# Fitting a minibinder to a Psychromonas thioredoxin

A lone tyrosine stands out among the glutamates and hydrophobic side chains of a mostly helical patch on our target, the periplasmic thioredoxin of cytochrome c-type biogenesis from Psychromonas. Its partner here was a 71-residue minibinder, varied one substitution at a time. All structures were modeled, and the effects on binding are estimates that no experiment has tested.

Target sequence: MPQLIESIKPVTFYEKVEQQHSFVLNILAGWCPDCIEQQENISDFVDALSNKLPVLQLLAQQDKGVYVDQEAEALVEELGGHGYPRTVLVVAGKVLSTDNVEVIDSQDLINLAIKFNALLVA

Starting binder sequence: QLSPEQRAELRERIRFYRAEFLRNNGGNPSPVARRFHRRHLRRVIARAVRAGDPFAGMDPQERRRFRRAAQ

Folding the sequences together gives this model.
């Protein structure tokens, strides 16, 4: 069964951080073939995550090199900039892991979920 | 690295970005949103100064919106 992942805008990210929520933000580009391939495996990542940690996504760029708007640019640059897909962990409103770029196939995604689970209990 | 005219152009670009930021955040941005926006503006300014170009990094879509706002 495919996993439904909510797409959000930067304002929603700020609200969730302000509310001290924990979640994963998967940052995608519309021109990025790796992002499409990752989506075929993303359910393995979600299934391996501890408890009901939400996984959300953000579209950074539709065309290569062109952010969808200034707000997306501001957020994406703060979270690590270029490199898609980028998978970010936020725990209780704190950005804890941002350098997970091009984690695409099922085993790598499962390993990333294990890494994130360890950061949740640290 | 920027001429006085170029500095004036950069200030107008920053005012344009602040106006967009307020619009996109409902007129009352959260403290987190304000912090991220401030850091973004610092990066925009540093890039412009380093490049000697007040429009460094501005894509064509942003450039068109900026020109309309500057009328």
């Amino acid at each position: 069964m495919p996993q439904l992942i909510e797409s959000i805008k930067p304002v929603t990210f700020y609200e969730k951080v302000e509310q001290q929520h924990s979640f994963v933000l998967n940052i995608l580009a519309g021109w990025c073939p790796d992002c499409i391939e990752q989506q075929e495996n993303i359910s393995d990542f979600v299934d391996a995550l501890s408890n009901k940690l939400p996984v959300l996504q953000l579209l950074a760029q539709q065309d290569k090199g062109v952010y969808v708007d200034q707000e997306a640019e501001a957020l994406v640059e703060e979270l690590g900039g270029h490199g898609y897909p980028r998978t970010v962990l936020v725990v209780a409103g704190k950005v804890l892991s941002t350098d997970n770029v091009e984690v695409i196939d099922s085993q790598d995604l499962i390993n990333l979920a294990i890494k994130f689970n360890a950061l949740l209990v640290a | 690295q920027l001429s006085p005219e170029q500095r004036a152009e950069l200030r107008e670009r920053i005012r344009f970005y602040r106006a967009e930021f307020l619009r996109n955040n409902g007129g009352n941005p959260s403290p987190v949103a304000r912090r991220f926006h401030r850091r973004h503006l610092r990066r925009v300014i540093a890039r412009a100064v380093r490049a000697g170009d007040p429009f460094a990094g501005m894509d064509p879509q942003e450039r068109r919106r900026f020109r309309r706002a500057a009328q």

A script chose each substitution and applied it to the current lead, meaning the best design up to that point. The starting binder had no reliably modeled position on the target, so its contacts were unknown.

## Positions 21 and 17 on the binder's first helix

The first mutant had tyrosine in place of Phe21, adding a hydroxyl to an aromatic ring. In terms of predicted binding, this was a step backward from the starting design. Neither version settled convincingly on the target, leaving no contacts to explain the difference, and Phe21 stayed.

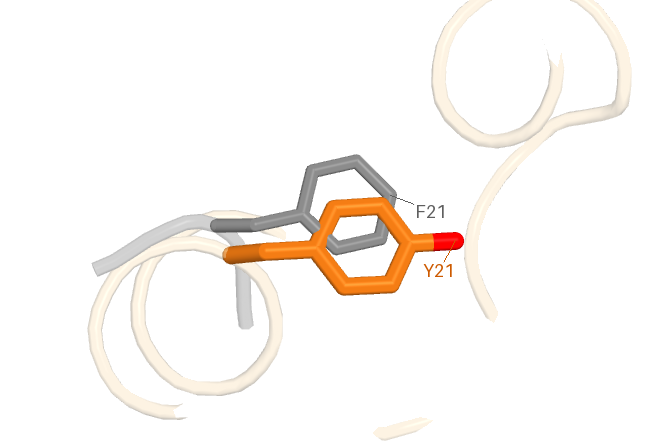
Tyrosine (orange) in place of Phe21 (gray), with the old binder overlaid on the new pose; target residues, blue in other close-ups, are too distant to appear. Throughout, dashed lines are the polar contacts of just the one model drawn; the discussion ignores those that don't recur across predictions.

One helical turn away, glutamate in place of Tyr17 exchanged a ring for a negative charge. Grafting it onto the starting design loosened the predicted grip, and it was dropped. The binder's placement remained uncertain, so repulsion from the target's glutamates was only a possible explanation.

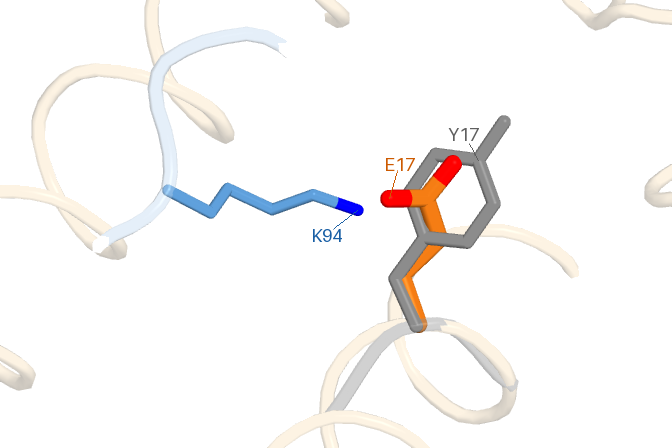
Glutamate in place of Tyr17, with target Lys94 drawn and the old binder overlaid on the new pose.

## Across from the target's Glu78 and Gln70

On the binder's second helix, asparagine in place of Arg39 traded a long, positive side chain for a short, neutral amide. The sequence containing it was predicted to bind more tightly and became the current lead. The model now gave a credible complex, in which Asn39 lay against target Glu78 and hydrogen-bonded to it. An amide can donate a hydrogen bond to a carboxylate, and its length may have suited this gap better than arginine's.

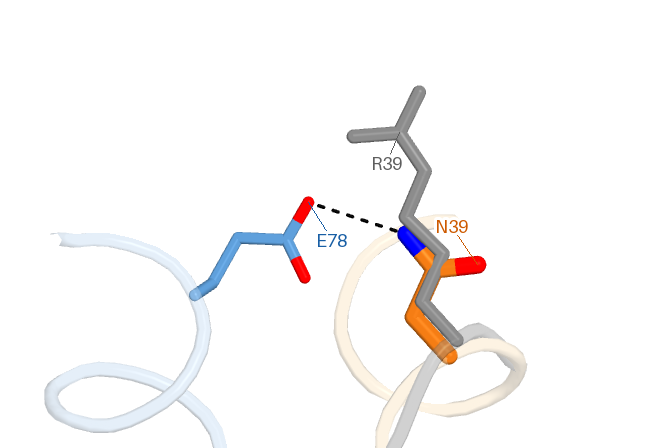
Asparagine in place of Arg39, beside target Glu78.

Next came lysine in place of Tyr17. In the current lead, the tyrosine rested against target Gln70 and shared a backbone hydrogen bond with it. For computed binding, the substitution was a large improvement, and Lys17 was carried forward alongside Asn39.

Lysine preserved those contacts and added a hydrogen bond to Gln70, as did binder His37. Meanwhile, binder Phe36 lost touch with target Phe13, and binder Arg43 gave up a hydrogen bond to the backbone of target Ala74. Removing the bulky ring may have let the helices settle more comfortably, though this comparison could not separate that effect from the new bonds.

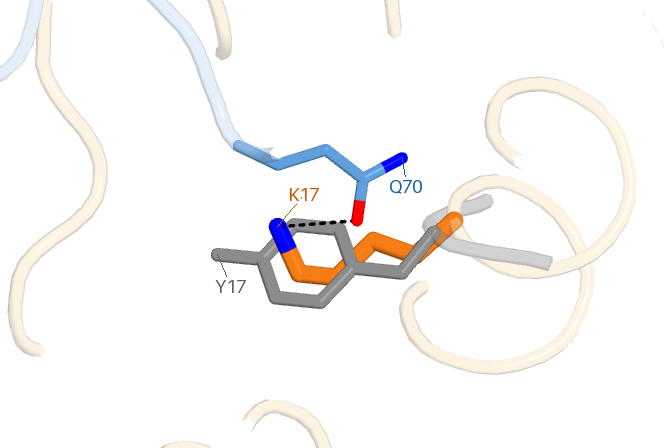
Lysine in place of Tyr17, beside target Gln70.

## Along the target helix from Gln70 to Glu78

Binder His40, on the second helix, nestled against target Gln70, Glu73 and Ala74. Putting asparagine in place of His40 greatly weakened the current lead's predicted hold, and the substitution was rejected. The mutant could not be placed reliably. Asparagine can mimic some of histidine's hydrogen bonding, but it probably could not cover the same surface as the flat ring.

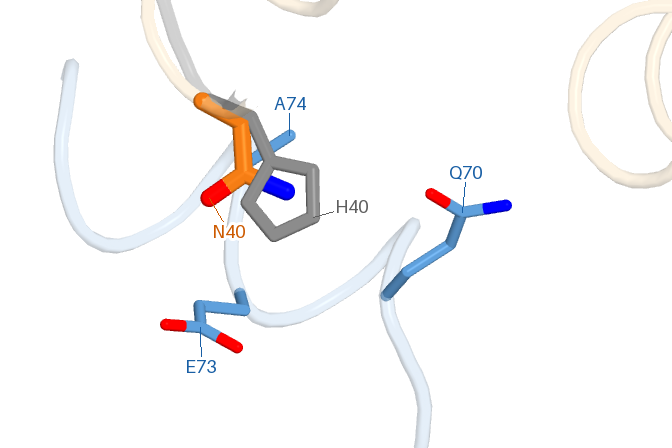
Asparagine in place of His40, overlaid on the earlier pose with target Gln70, Glu73 and Ala74.

Serine in place of Asn39 shortened the side chain that both touched and hydrogen-bonded to target Glu78. This sequence bound far more loosely in the prediction, so Asn39 remained. Serine kept the hydrogen bond but lost the packing, suggesting that the bond alone was insufficient. Other shifts may also have mattered: binder Asn24 took over from Asn25 in bonding to target Glu71, while binder Val32 and Phe36 picked up contacts with target Glu18 and Phe13, respectively.

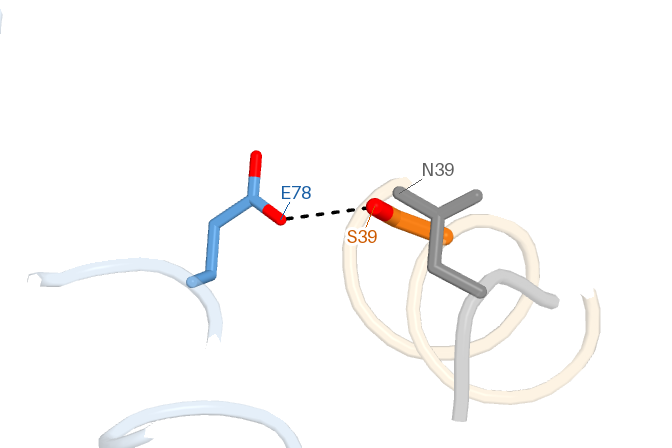
Serine in place of Asn39, opposite target Glu78.

On the first helix, histidine in place of Glu20 removed a carboxylate that hydrogen-bonded to target Gln70. As far as predicted binding went, it was a setback, and Glu20 was retained. Histidine leaned on Gln70 without bonding to it. The bond from binder His37 to Gln70 also disappeared, and Asn24 again replaced Asn25 as the partner of target Glu71. Simple contact seemed a poor exchange for a good hydrogen-bond acceptor facing the glutamine.

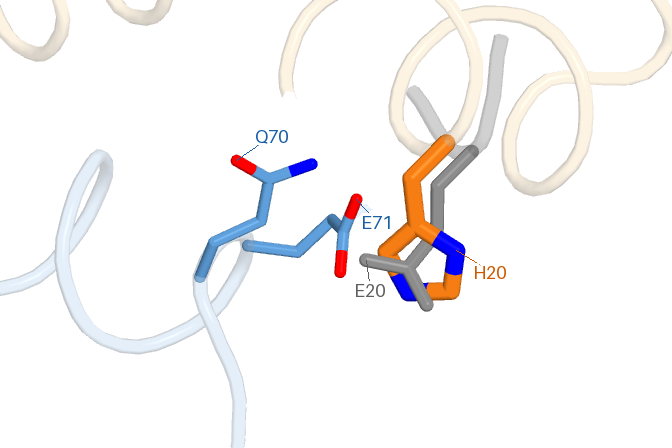
Histidine in place of Glu20, with target Gln70 and Glu71.

Arginine in place of His40 brought a long, positive side chain to the spot where the ring met target Gln70, Glu73 and Ala74. Adding it to the current lead sharply loosened the modeled grip, and His40 stayed. No dependable arrangement emerged, even with a glutamate nearby as a possible partner. Since asparagine had also fared badly, this position probably depended on histidine's compact, flat shape.

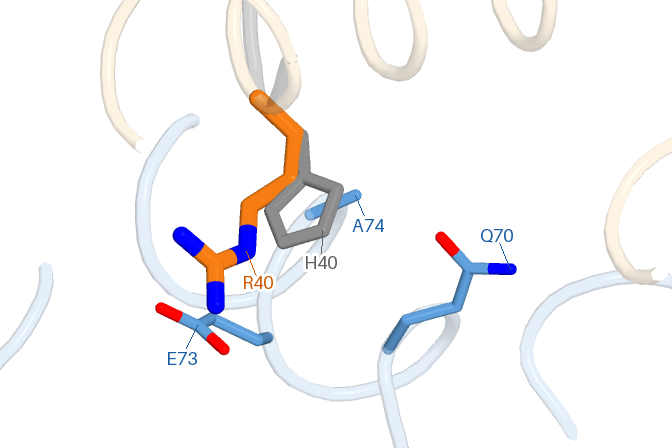
Arginine in place of His40, superimposed on the earlier pose with target Gln70, Glu73 and Ala74.

Lysine in place of Asn39 set a positive charge where the amide had bonded to and rested on target Glu78. The resulting sequence was expected to bind more loosely and was set aside. Lysine did form a salt bridge with Glu78. Binder Asn24 also gained a hydrogen bond to target Glu71, and binder Val32 gained packing and a backbone hydrogen bond with target Glu18.

Those additions did not explain the decline. One possibility is that immobilizing a long, charged side chain and stripping away its water cost more than the salt bridge returned, which would also fit asparagine's advantage over arginine.

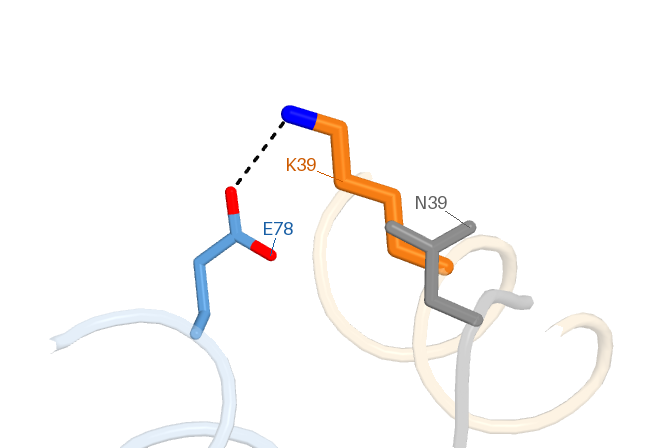
Lysine in place of Asn39, facing target Glu78.

## The contact with the target's Tyr14 and Leu75

Phe36, on the binder's second helix, lay against target Tyr14, Leu75 and Glu78, spanning neighboring helices. The next mutant carried asparagine in place of Phe36. In predicted binding, it fell far behind the current lead and was discarded. It had no well-defined position on the target, plausibly because a small polar amide could not replace a broad hydrophobic surface.

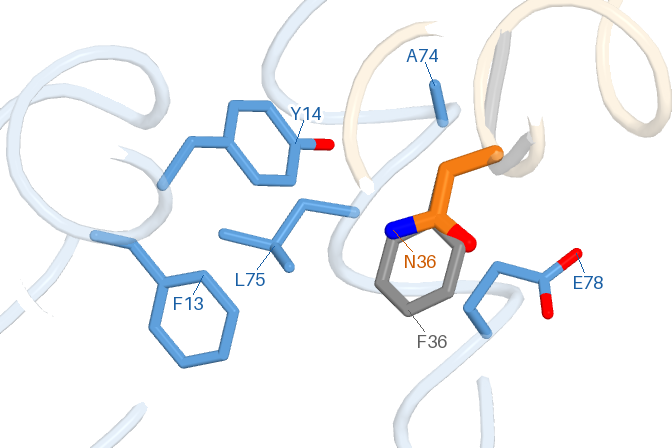
Asparagine in place of Phe36, overlaid on the earlier pose with target Phe13, Tyr14, Ala74, Leu75 and Glu78.

Leucine in place of Phe36 offered the same target residues a side chain that was still hydrophobic, but smaller and branched. Grafting it onto the current lead greatly reduced the predicted hold, and Phe36 was kept. Again the model found no trustworthy complex. Hydrophobicity alone was apparently insufficient, and the reach or flat face of the aromatic ring likely mattered.

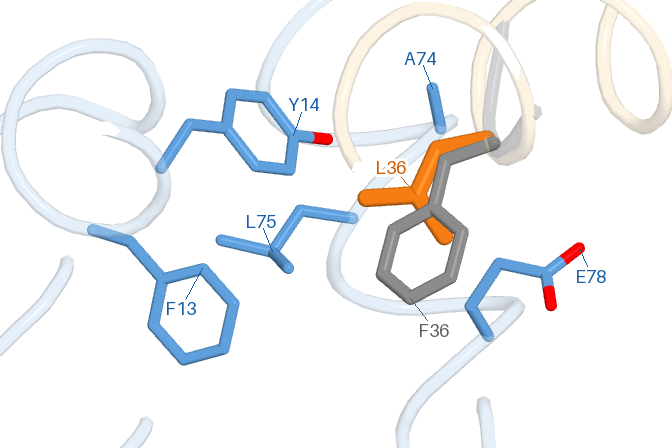
Leucine in place of Phe36, superimposed on the earlier pose with target Phe13, Tyr14, Ala74, Leu75 and Glu78.

## Binder position 17 and the target's Gln70

Arginine in place of Lys17 conserved the charge of a residue that touched target Gln70 and made backbone and side-chain hydrogen bonds with it. This sequence was predicted to bind far more loosely, so Lys17 remained. Arginine kept the packing and backbone bond but traded the other hydrogen bond for a salt bridge with target Glu73. Binder Asn24 and Val32 gained contacts with target Glu71 and Glu18, respectively. The contacts gave no clear reason for so large a loss, although arginine's broad tip may have been awkward here, like tyrosine's ring.

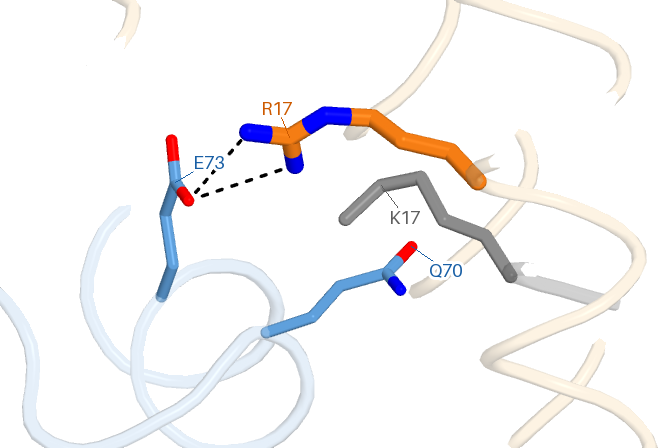
Arginine in place of Lys17, with target Gln70 and Glu73.

Threonine in place of Lys17 put a short, neutral side chain at the same contact with target Gln70. In terms of modeled binding, it was neither a clear gain nor a clear loss, and the current lead kept its lysine. Threonine still touched Gln70, but the hydrogen bonds from binder positions 17 and 37 were gone. Neither those bonds nor the positive charge therefore seemed essential, and lysine's advantage over tyrosine may have come largely from shedding the ring.

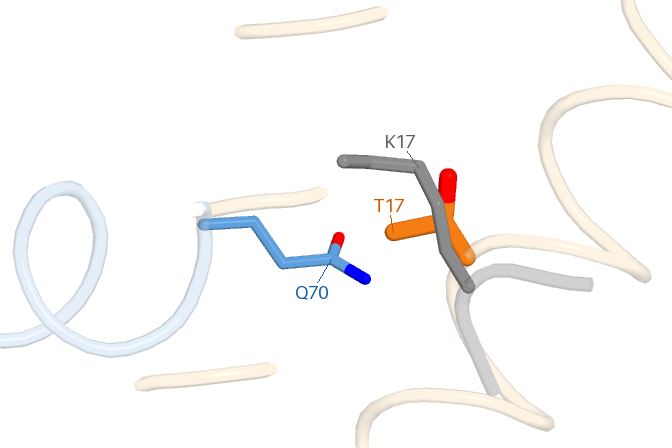
Threonine in place of Lys17, next to target Gln70.

## Around the target's Tyr14 and the glutamates of the site

Asn25, on the binder's first helix, hydrogen-bonded to target Glu71. Introducing lysine in place of Asn25 severely weakened the computed grip, and the mutant went no further. Its position on the target was too uncertain to reveal why. Lysine might have been too long for the existing bond geometry, or its charge might have been unwelcome near target Lys9.

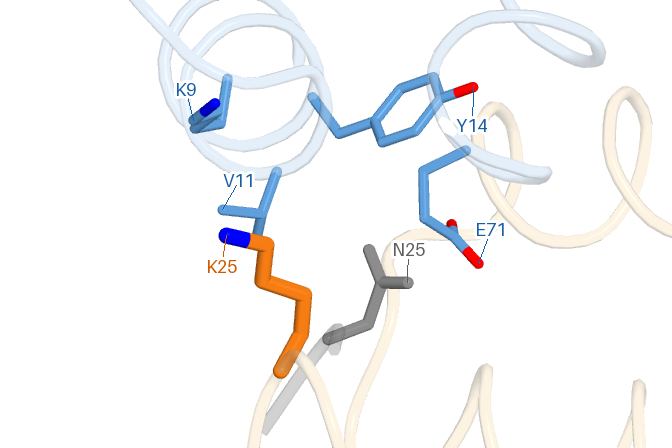
Lysine in place of Asn25, overlaid on the earlier pose with target Lys9, Val11, Tyr14 and Glu71.

On the second helix, tyrosine in place of Arg43 removed a side chain that lay along target Glu77 and formed a salt bridge with Glu78. The sequence containing it bound much more weakly in the model, and Arg43 stayed. No convincing complex was predicted. A neutral, rigid ring could not reproduce the salt bridge, which probably contributed to the loss.

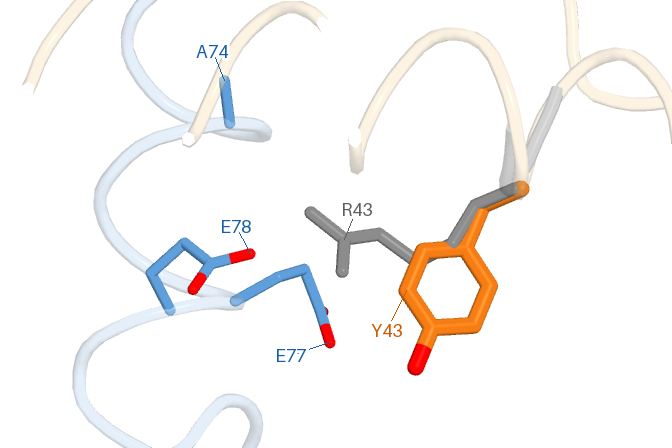
Tyrosine in place of Arg43, superimposed on the earlier pose with target Ala74, Glu77 and Glu78.

Leucine in place of Ala33 enlarged a small second-helix residue that sat against target Tyr14. For predicted binding, this was a large step backward, and the alanine was retained. The binder no longer had a dependable placement. Alanine's methyl group may already have filled the available space, leaving leucine to crowd the tyrosine.

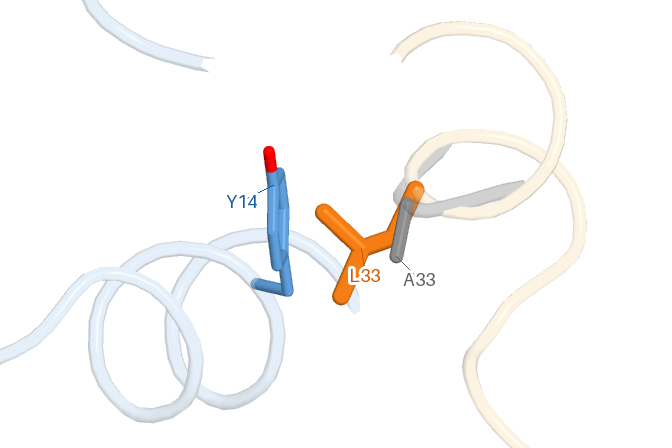
Leucine in place of Ala33, overlaid on the earlier pose with target Tyr14.

Histidine in place of Asn25 put a polar ring where the amide had hydrogen-bonded to target Glu71. Grafting it onto the current lead improved the predicted grip, and the substitution was kept. His25 preserved the bond to Glu71 and also rested against target Tyr14, while binder Asn24 gained its own hydrogen bond to Glu71. That Asn24 bond had appeared in several less favorable mutants too, so the likelier explanation was histidine's ability to combine hydrogen bonding with ring packing.

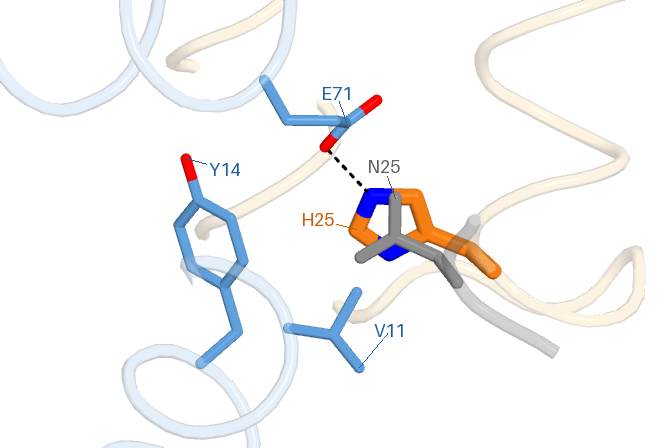
Histidine in place of Asn25, with target Val11, Tyr14 and Glu71.

Aspartate in place of Arg43 reversed the charge of the residue that touched target Glu77 and paired with Glu78. This sequence was predicted to bind far more loosely and was not adopted. The model could not settle on a complex. As with tyrosine, the positive partner for Glu78 was gone, and aspartate probably added repulsion from the target's glutamates.

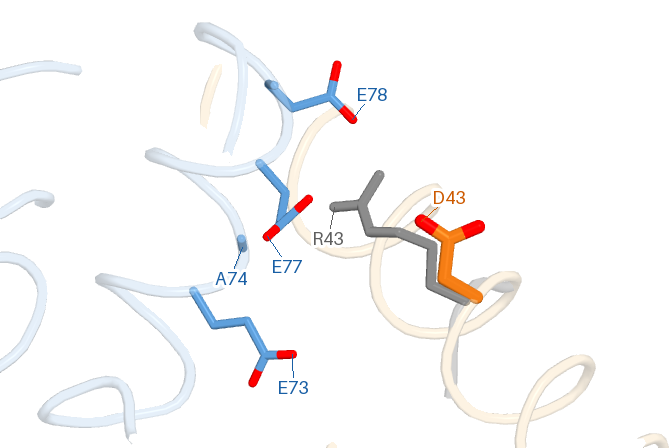
Aspartate in place of Arg43, superimposed on the earlier pose with target Glu73, Ala74, Glu77 and Glu78.

## The interface as a whole

The best design overall carried lysine in place of Tyr17, histidine in place of Asn25 and asparagine in place of Arg39. Its predicted binding was far better than that of the starting design, and its interface was modeled with confidence.

Final binder sequence: QLSPEQRAELRERIRFKRAEFLRNHGGNPSPVARRFHRNHLRRVIARAVRAGDPFAGMDPQERRRFRRAAQ

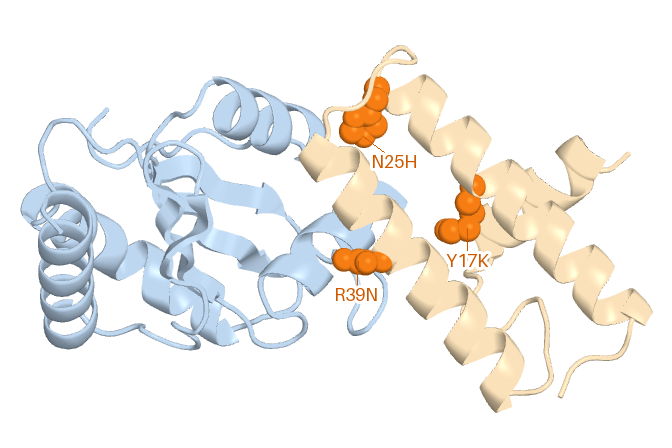
The final complex, with the target in pale blue, the binder in pale orange and the substituted side chains Lys17, His25 and Asn39 as orange spheres.

The predictions favored a closely fitted second helix on the binder. Val32 and a small Ala33 met target Tyr14, while the aromatic ring of Phe36 spanned target Tyr14, Leu75 and Glu78. The compact ring of His40 covered target Gln70, Glu73 and Ala74. Target Glu78 was best served by a neutral amide at binder position 39 and a positively charged arginine at 43.

On the first helix, the predictions favored polar partners for target Gln70 and Glu71. Binder Glu20 hydrogen-bonded to the former, and Asn24 and His25 to the latter, with the histidine ring also reaching target Tyr14. Lysine and threonine did about equally well at binder position 17. Asn24 and Val32 were never varied, so their preferences remained unknown.

The models argued against tyrosine, arginine or glutamate at binder position 17, extra bulk at 33, a shorter side chain at 39, and giving up Glu20, Arg43 or the rings at 36 and 40. They also discouraged adding positive charge simply because the site was acidic: lysine at 25 or 39 and arginine at 40 all lowered predicted binding. On this surface, the predictions favored side chains whose size and shape appeared to suit their position, even over alternatives that made a new salt bridge.